Mutational analysis of a nanobody against an Acetobacter single-stranded DNA-binding protein

Target, single-stranded DNA-binding protein from Acetobacter: MPSVHVLTGHIGKNPEVHTFESGKQKASFSVAVNAGYMKDGEWQDETDWHDVVTFSPELIEKLTANPVKGRLVQVTGPLKPRKYTKQGESSPRTSWETIAFSRASVVFLGGKNTENDGGDNAG

Starting nanobody (VHH), numbered sequentially along the chain: QVQLVESGGGSVQAGGSLRLSCAASGYTFDTGDYAWFRQAPGKGDERVAVILLVLGRTNYADSVKGRFTISQDNAKNTVYLQMNSLKPEDTALYYCASKEASPSSRYYANWGQGTQVTVSS

Predicted complex (target, then binder):
Amino acid sequence: MPSVHVLTGHIGKNPEVHTFESGKQKASFSVAVNAGYMKDGEWQDETDWHDVVTFSPELIEKLTANPVKGRLVQVTGPLKPRKYTKQGESSPRTSWETIAFSRASVVFLGGKNTENDGGDNAG
Amino acid sequence: QVQLVESGGGSVQAGGSLRLSCAASGYTFDTGDYAWFRQAPGKGDERVAVILLVLGRTNYADSVKGRFTISQDNAKNTVYLQMNSLKPEDTALYYCASKEASPSSRYYANWGQGTQVTVSS
Repeated sequence: MPSVHVLTGHIGKNPEVHTFESGKQKASFSVAVNAGYMKDGEWQDETDWHDVVTFSPELIEKLTANPVKGRLVQVTGPLKPRKYTKQGESSPRTSWETIAFSRASVVFLGGKNTENDGGDNAG
Repeated sequence: QVQLVESGGGSVQAGGSLRLSCAASGYTFDTGDYAWFRQAPGKGDERVAVILLVLGRTNYADSVKGRFTISQDNAKNTVYLQMNSLKPEDTALYYCASKEASPSSRYYANWGQGTQVTVSS
């Protein structure tokens, strides 16, 4: 892995799961990262959103076993560009995604019940 | 696609209160960020309040701290601005905006048409 992106933040929505014709799956979700800053002596609350994608069956099972919306997580993986063209547009767009390769790439850091957090804190 | 519709504006005497509503209608209520902006005659836009739904944070402009409160009701897909102890300086067109839960959404992408608030002394 030539580079790594580390995120700490809250999952925005429960993951969307897509199943390809081959039967392989992809899960995606967004992570809200605190991007607050000081401006002229005033604190400015702001959110930076980051997209996370995984193709790991073990991680997908972990992410979909229970609702995860709002859970605090740490995500580790490379940051990869993905080019796409939105329907009705002629110019390609770039989406930046953190790729979570394994079950350990997403660790739940806290929440309502850390005892049920599937060993994520060990990773 | 999110459509934002404001309501609750009107005329009130200084010291009074109003509650503005911003309804996200026609489609799914977003989990992103919501803000109230105001534009007074001859002035630029001012973000007076913001609520970060996922991070659970609120923030206010110094000019309204302690008087204005932003809140949400997810069952109604609505964001509110409670405005207390109103001053003539609060007279403005108030409008809401939303920022999507997406890395490409560094700017507010959805804007309402606005509701007028007039505070007379």

All structures and binding outcomes described here were predicted computationally, not measured.

(1) Ala101Pro was introduced into CDR3 of the starting nanobody, which served as the current lead. That nanobody could not be placed reliably on the target, so Ala101 had no assignable contacts. Next to the current lead, the variant was predicted to bind about equally well. Its placement was also uncertain, giving no sign that a stiffer loop helped, and it was not retained.

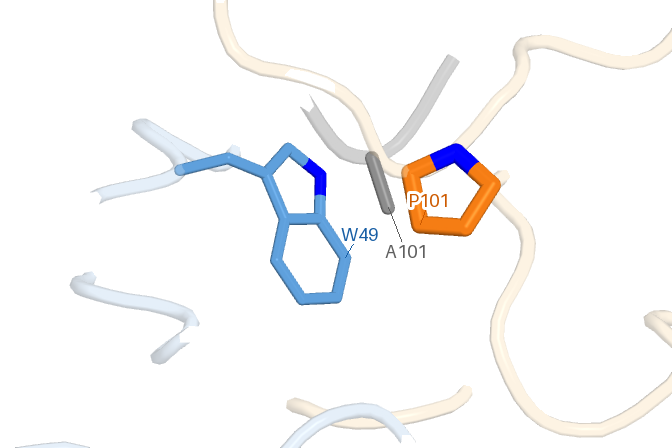
Ala101Pro with target Trp49, showing the old side chain in gray, the new one in orange and target residues in blue, as in all close-ups. Each close-up shows one of several predicted models, with close polar atoms joined by dashes; a bond that most other predictions lack is treated as absent in the text.

(2) Asp30Glu lengthened an acidic CDR1 side chain with no known partner. Its computed effect was to leave binding essentially as it was. The binding mode remained undefined, and the extra reach apparently offered little. Asp30 was kept.

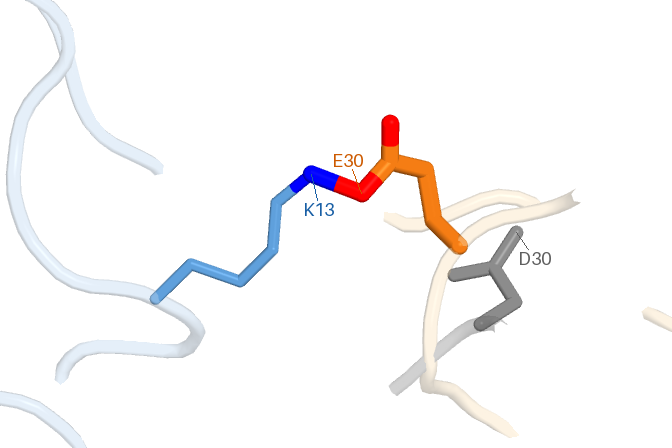
Asp30Glu with target Lys13.

(3) Arg106Tyr exchanged a basic CDR3 residue, whose contacts were likewise unknown, for an aromatic one. The mutation appeared to impair predicted binding and was dropped. Loss of the positive charge may have mattered, but no dependable complex was available to show this.

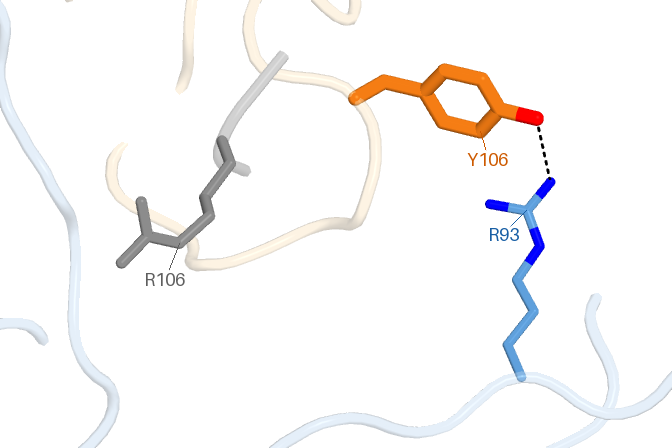
Arg106Tyr with target Arg93, the old binder superposed on the new pose.

(4) Asp33Ser + Leu52Asn removed a charge from CDR1 and a hydrophobic side chain from CDR2, neither with established contacts. Compared with the current lead, this variant was predicted to bind less well. Its orientation was unresolved, and the two effects could not be separated. Both mutations were discarded.

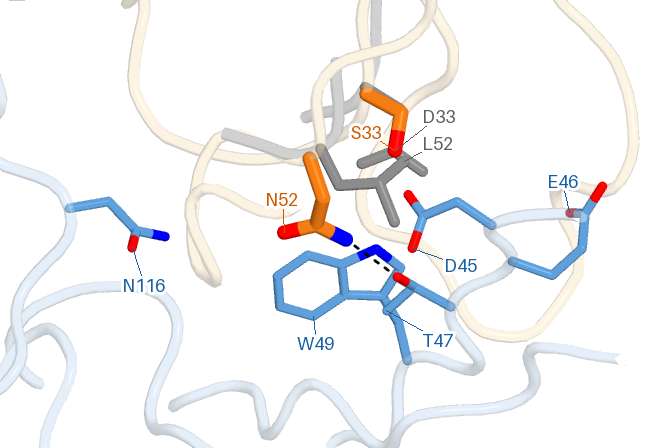
Asp33Ser + Leu52Asn with target Asp45, Glu46, Thr47, Trp49 and Asn116.

(5) Arg57Ser + Glu100Phe replaced charged residues in CDR2 and CDR3 whose partners were undetermined. The modelled effect was to weaken binding, and the pair was set aside. No trustworthy interface emerged to indicate whether a lost charge or the added ring was responsible.

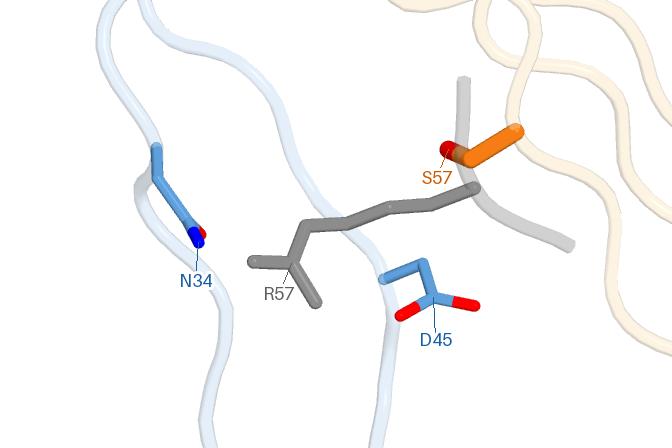
Arg57Ser with target Asn34 and Asp45.

(6) Asp33Glu + Arg106His lengthened the CDR1 acid and put a shorter, largely neutral ring in place of the CDR3 arginine. Neither original residue had defined contacts. The pair appeared to reduce computed binding and was not adopted. Placement stayed uncertain, although this was another unfavorable variant lacking a full positive charge at binder position 106.

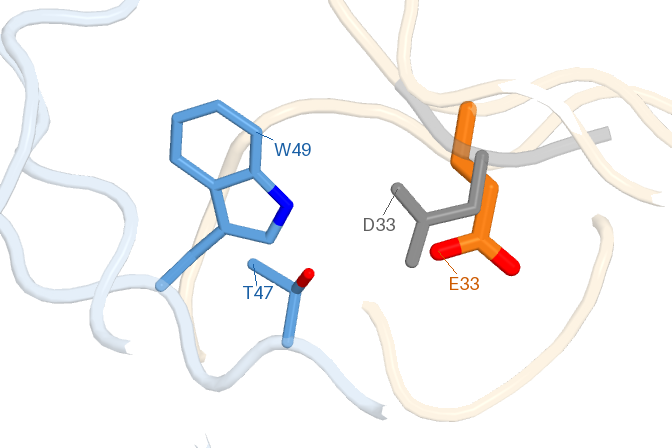
Asp33Glu with target Thr47 and Trp49.

(7) Thr31Arg put a long, basic side chain in place of a small polar CDR1 residue with no assigned partner. Relative to the current lead, the variant was expected to bind worse. Without a credible pose, size and charge were both possible causes. The starting sequence remained the lead.

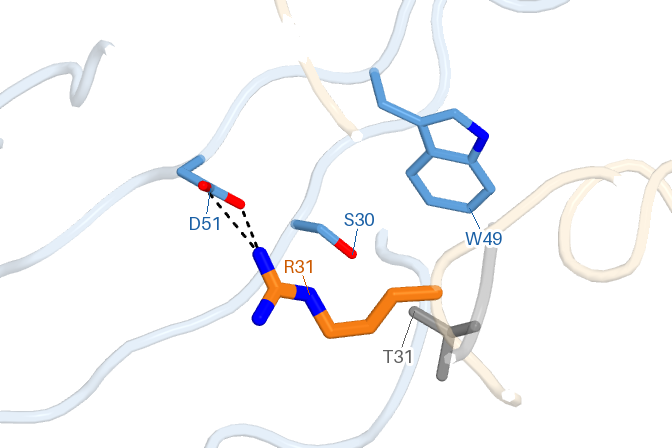
Thr31Arg with target Ser30, Trp49 and Asp51, the old binder superposed on the new pose.

(8) Asp33Tyr + Asn59Glu added a ring to CDR1 and an acid to CDR2, again at positions without known contacts. The predicted effect was weaker binding, and neither mutation was kept. The complex remained ill defined. Serine, glutamate and tyrosine at binder position 33 had each accompanied a decline, though always alongside another mutation.

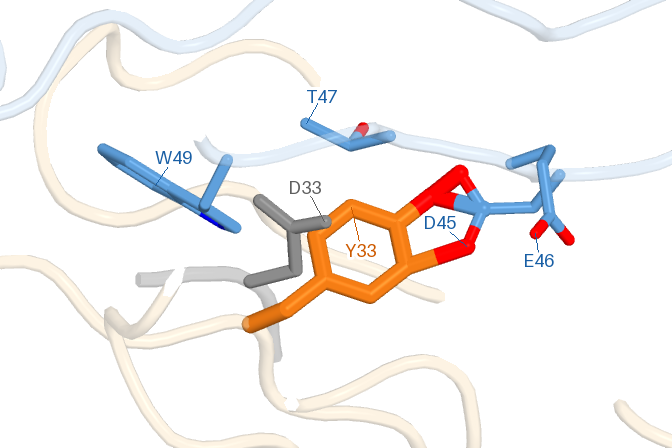
Asp33Tyr with target Asp45, Glu46, Thr47 and Trp49.

(9) Thr31Asn + Pro103His altered CDR1 and CDR3, where neither original residue had an identifiable partner. The pair appeared to improve predicted binding, and the variant became the current lead. A well-defined complex now emerged. Binder Asn31 hydrogen-bonded to the backbone of target Gly12, while binder His103 rested against target Tyr84 and made a backbone hydrogen bond to target Asp51. Replacing proline frees a backbone NH, which may have helped CDR3 dock, but neither mutation was tested alone.

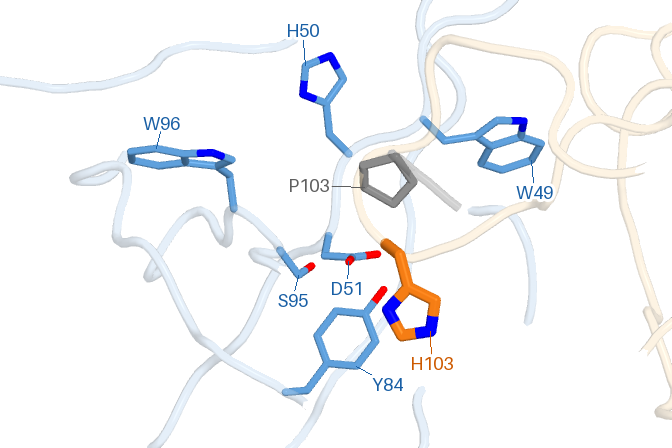
Pro103His with target Trp49, His50, Asp51, Tyr84, Ser95 and Trp96.

(10) Lys99Arg + His103Ser changed two CDR3 residues. Lys99 had formed a salt bridge with target Glu46, hydrogen-bonded to the target's Thr47 backbone and lain against its Trp49, while His103 had engaged target Asp51 and Tyr84. Next to the current lead, the variant was predicted to bind far worse and was rejected. The defined pose was lost. Arginine preserved the charge and serine the backbone NH, suggesting that lysine's shape, histidine's ring or both were important.

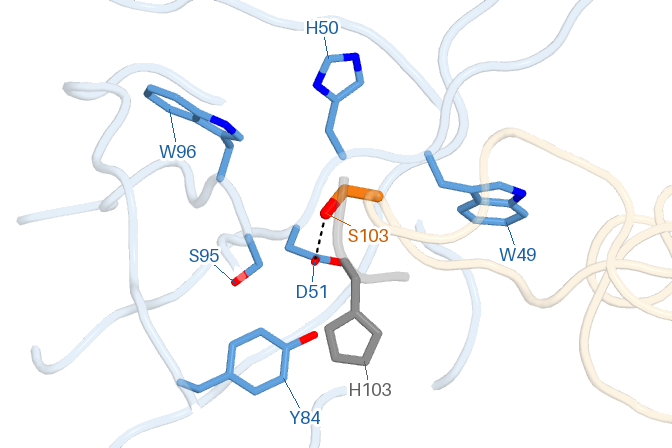
His103Ser with target Trp49, His50, Asp51, Tyr84, Ser95 and Trp96.

(11) Asn31Asp + Arg106Lys affected the CDR1 hydrogen bond to target Gly12 and a CDR3 salt bridge with target Asp48. The computed effect was to strengthen binding, and both mutations were carried forward. Binder Asp31 formed a salt bridge with target Lys69. Binder Lys106 lay against target Asp48 without the former bridge, and framework Asp62 lost its backbone hydrogen bond to target Glu42. A short polar residue seemed to suit position 31, but the gain could not be assigned to either mutation.

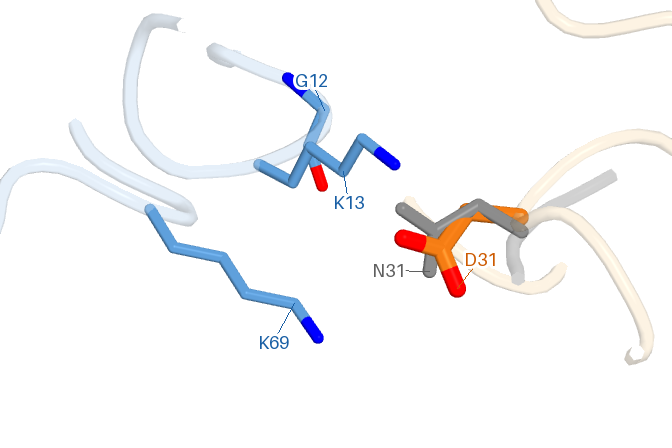
Asn31Asp with target Gly12, Lys13 and Lys69.

(12) Leu55Phe + Lys106Gly enlarged a CDR2 residue that sat against target Ala32, Asn34 and Thr47, and removed the CDR3 side chain touching target Asp48. The pair appeared to impair modelled binding severely and was discarded. Binder Phe55 kept the leucine's contacts and also reached target His10. However, Gly106 only grazed target Thr47 and Asp48, and binder Arg57 lost contact with target Asp45. Lost packing and a looser CDR3 were plausible causes, although the phenylalanine may also have contributed.

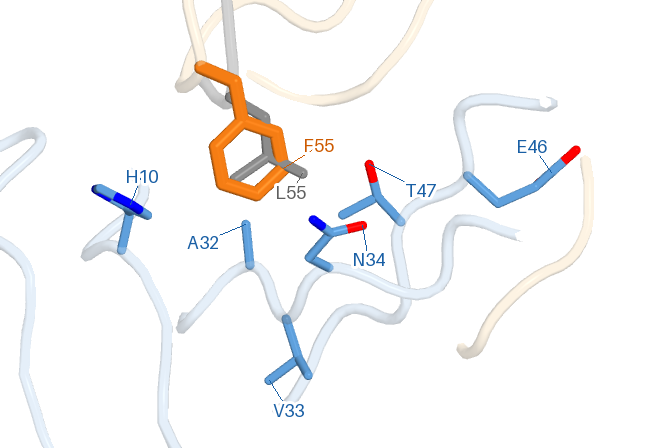
Leu55Phe with target His10, Ala32, Val33, Asn34, Glu46 and Thr47.

(13) Asp33Pro replaced the CDR1 residue that hydrogen-bonded to target Thr47. Against the current lead, the variant was predicted to bind much more weakly. It could no longer be positioned with confidence, and Asp33 was retained. Proline removed the polar side chain and restricted the backbone. Together with the earlier substitutions here, this suggested that aspartate's particular length and chemistry fitted the site.

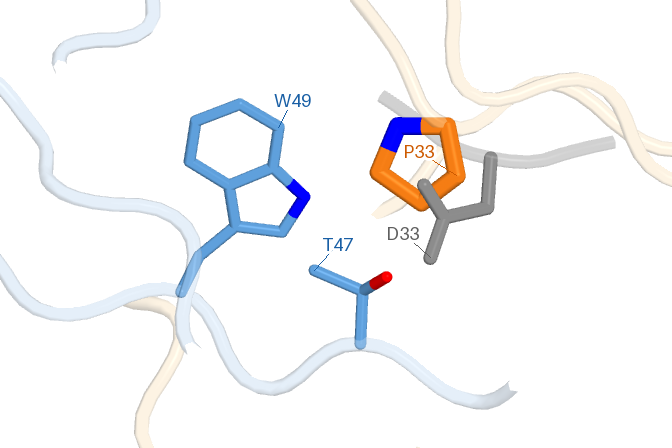
Asp33Pro with target Thr47 and Trp49.

(14) Leu55Asn + Ser104Lys made the CDR2 contact with target Ala32, Asn34 and Thr47 polar, and enlarged a CDR3 serine. That serine had hydrogen-bonded through its backbone to target Asp51 and through its side chain to the backbone of target Trp96. The predicted effect was a large loss of binding, and the pair was dropped. No reliable pose remained. Lysine may have been too long for a site where a small hydroxyl reached the main chain, or asparagine may have packed poorly.

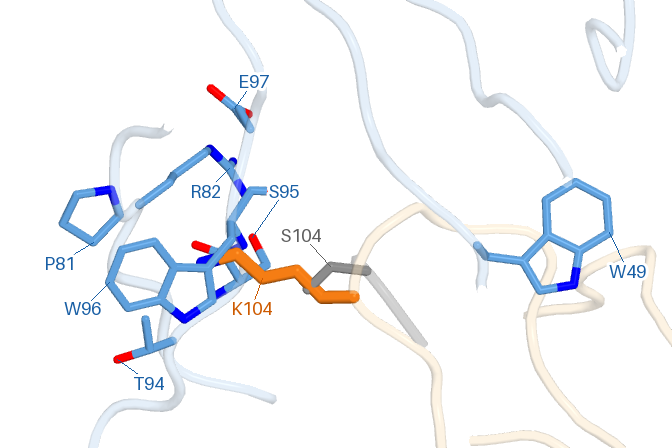
Ser104Lys with target Trp49, Pro81, Arg82, Thr94, Ser95, Trp96 and Glu97, the variant superposed on the earlier design's pose.

(15) Lys99Trp + Ala101Val added bulk at two CDR3 residues touching target Trp49. Lys99 had also bonded to target Glu46 and Thr47, and the Ala101 backbone to target Ser30. The pair appeared to weaken computed binding greatly and was not kept. The complex became indeterminate. Tryptophan could not form the salt bridge, and either larger residue may have crowded the target's indole ring.

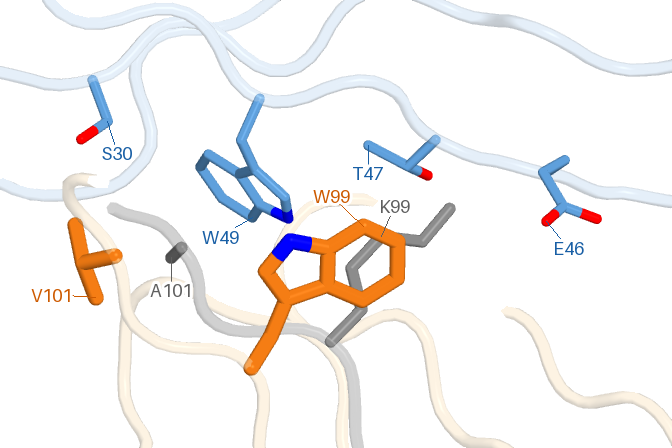
Lys99Trp + Ala101Val with target Ser30, Glu46, Thr47 and Trp49.

(16) Val50Tyr enlarged a CDR2 residue that made only marginal contact with target Asp45. Compared with the current lead, the variant was predicted to bind better, and it became the new lead. Tyr50 lay against target Asp45 and hydrogen-bonded to target Thr47. Binder Asp33 switched its hydrogen bond from target Thr47 to Trp49, binder Leu52 traded target Asp45 for Trp49, and binder Val54 met target Lys69. Framework Arg47 lost a hydrogen bond to target Gln44. The tyrosine probably filled an underused space, with its hydroxyl suiting the polar surroundings.

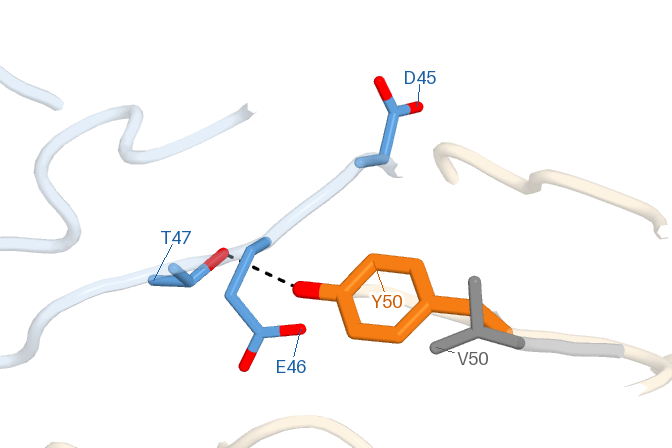
Val50Tyr with target Asp45, Glu46 and Thr47.

(17) Ser102Arg replaced a CDR3 residue that scarcely reached target Asp51. The modelled effect was to leave binding about unchanged, so Ser102 stayed. Arg102 formed a salt bridge with target Glu16, and binder Arg57 gained a hydrogen bond to target Asn34. These additions may have been offset by the cost of desolvating and ordering long, charged side chains.

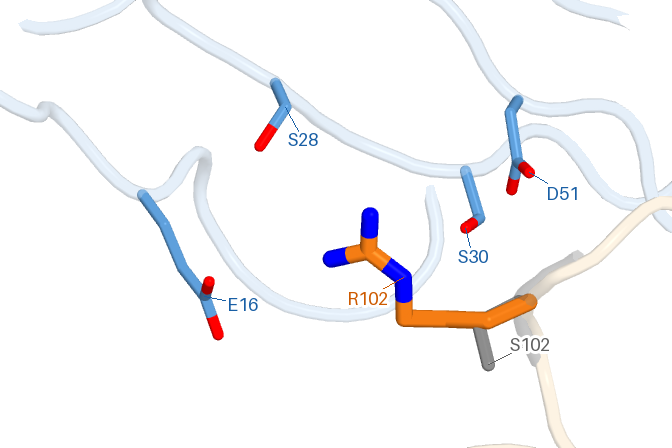
Ser102Arg with target Glu16, Ser28, Ser30 and Asp51.

(18) Asp31Ser removed the CDR1 acid that lay against target Lys69 and formed a salt bridge with it. The mutation appeared to have little effect on predicted binding, and the lead was unchanged. Ser31 instead settled against target Gly12 and Lys13. The salt bridge therefore seemed dispensable when another short polar residue could make nearby contacts.

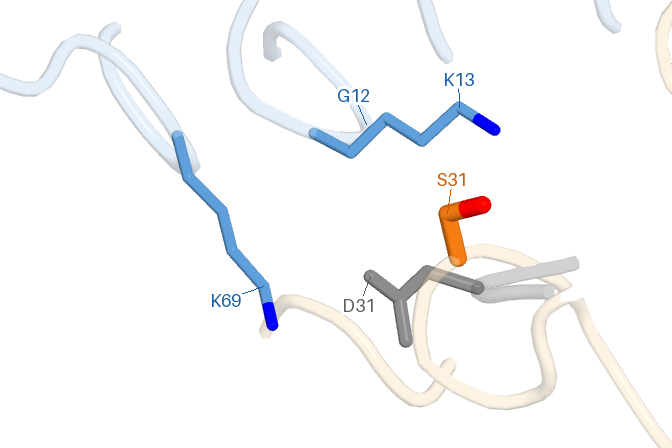
Asp31Ser with target Gly12, Lys13 and Lys69.

The best design overall was variant 16, which carried Thr31Asp + Val50Tyr + Pro103His + Arg106Lys relative to the start. It had a confidently modelled interface and was predicted to bind far better than the starting nanobody.

Final sequence: QVQLVESGGGSVQAGGSLRLSCAASGYTFDDGDYAWFRQAPGKGDERVAYILLVLGRTNYADSVKGRFTISQDNAKNTVYLQMNSLKPEDTALYYCASKEASHSSKYYANWGQGTQVTVSS

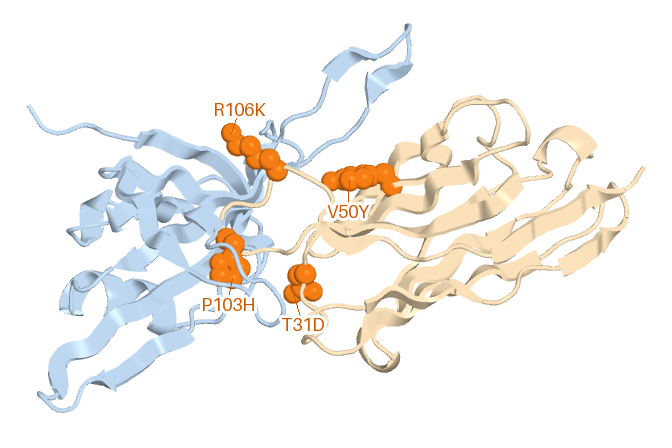
The final complex, with the target in pale blue, the binder in pale orange and side chains differing from the start as orange spheres.

The predictions favored a binder that engaged the acidic target segment from Asp45 to Asp51, including Trp49. In CDR3, this meant Lys99 pairing with target Glu46, a small Ala101 against target Trp49, His103 against target Tyr84, a small Ser104 bonding to the target's Trp96 backbone, and a long, basic residue at 106 beside target Asp48. Backbone hydrogen bonds from binder residues 101, 103 and 105 further anchored this loop. Binder Arg47 and Tyr108 also bonded to target Glu46, and binder Glu100 paired with target Lys86.

In CDR2, the models favored tyrosine at 50, whose benefit was the only one isolated by a single mutation, alongside aliphatic residues at 52, 54 and 55. In CDR1, they favored aspartate at 33, despite its proximity to target Glu46, and a short polar residue at 31.

The predictions disfavored arginine at binder position 31 and replacement of Asp33 or Leu55. They also disfavored bulkier residues at 99 and 104, valine at 101, serine at 103 and loss of the basic side chain at 106, although much of this evidence came from paired mutations. A salt bridge at 31 or 102 brought no clear predicted advantage over serine, so close fit and hydrogen bonding appeared more useful than simply adding charge pairs.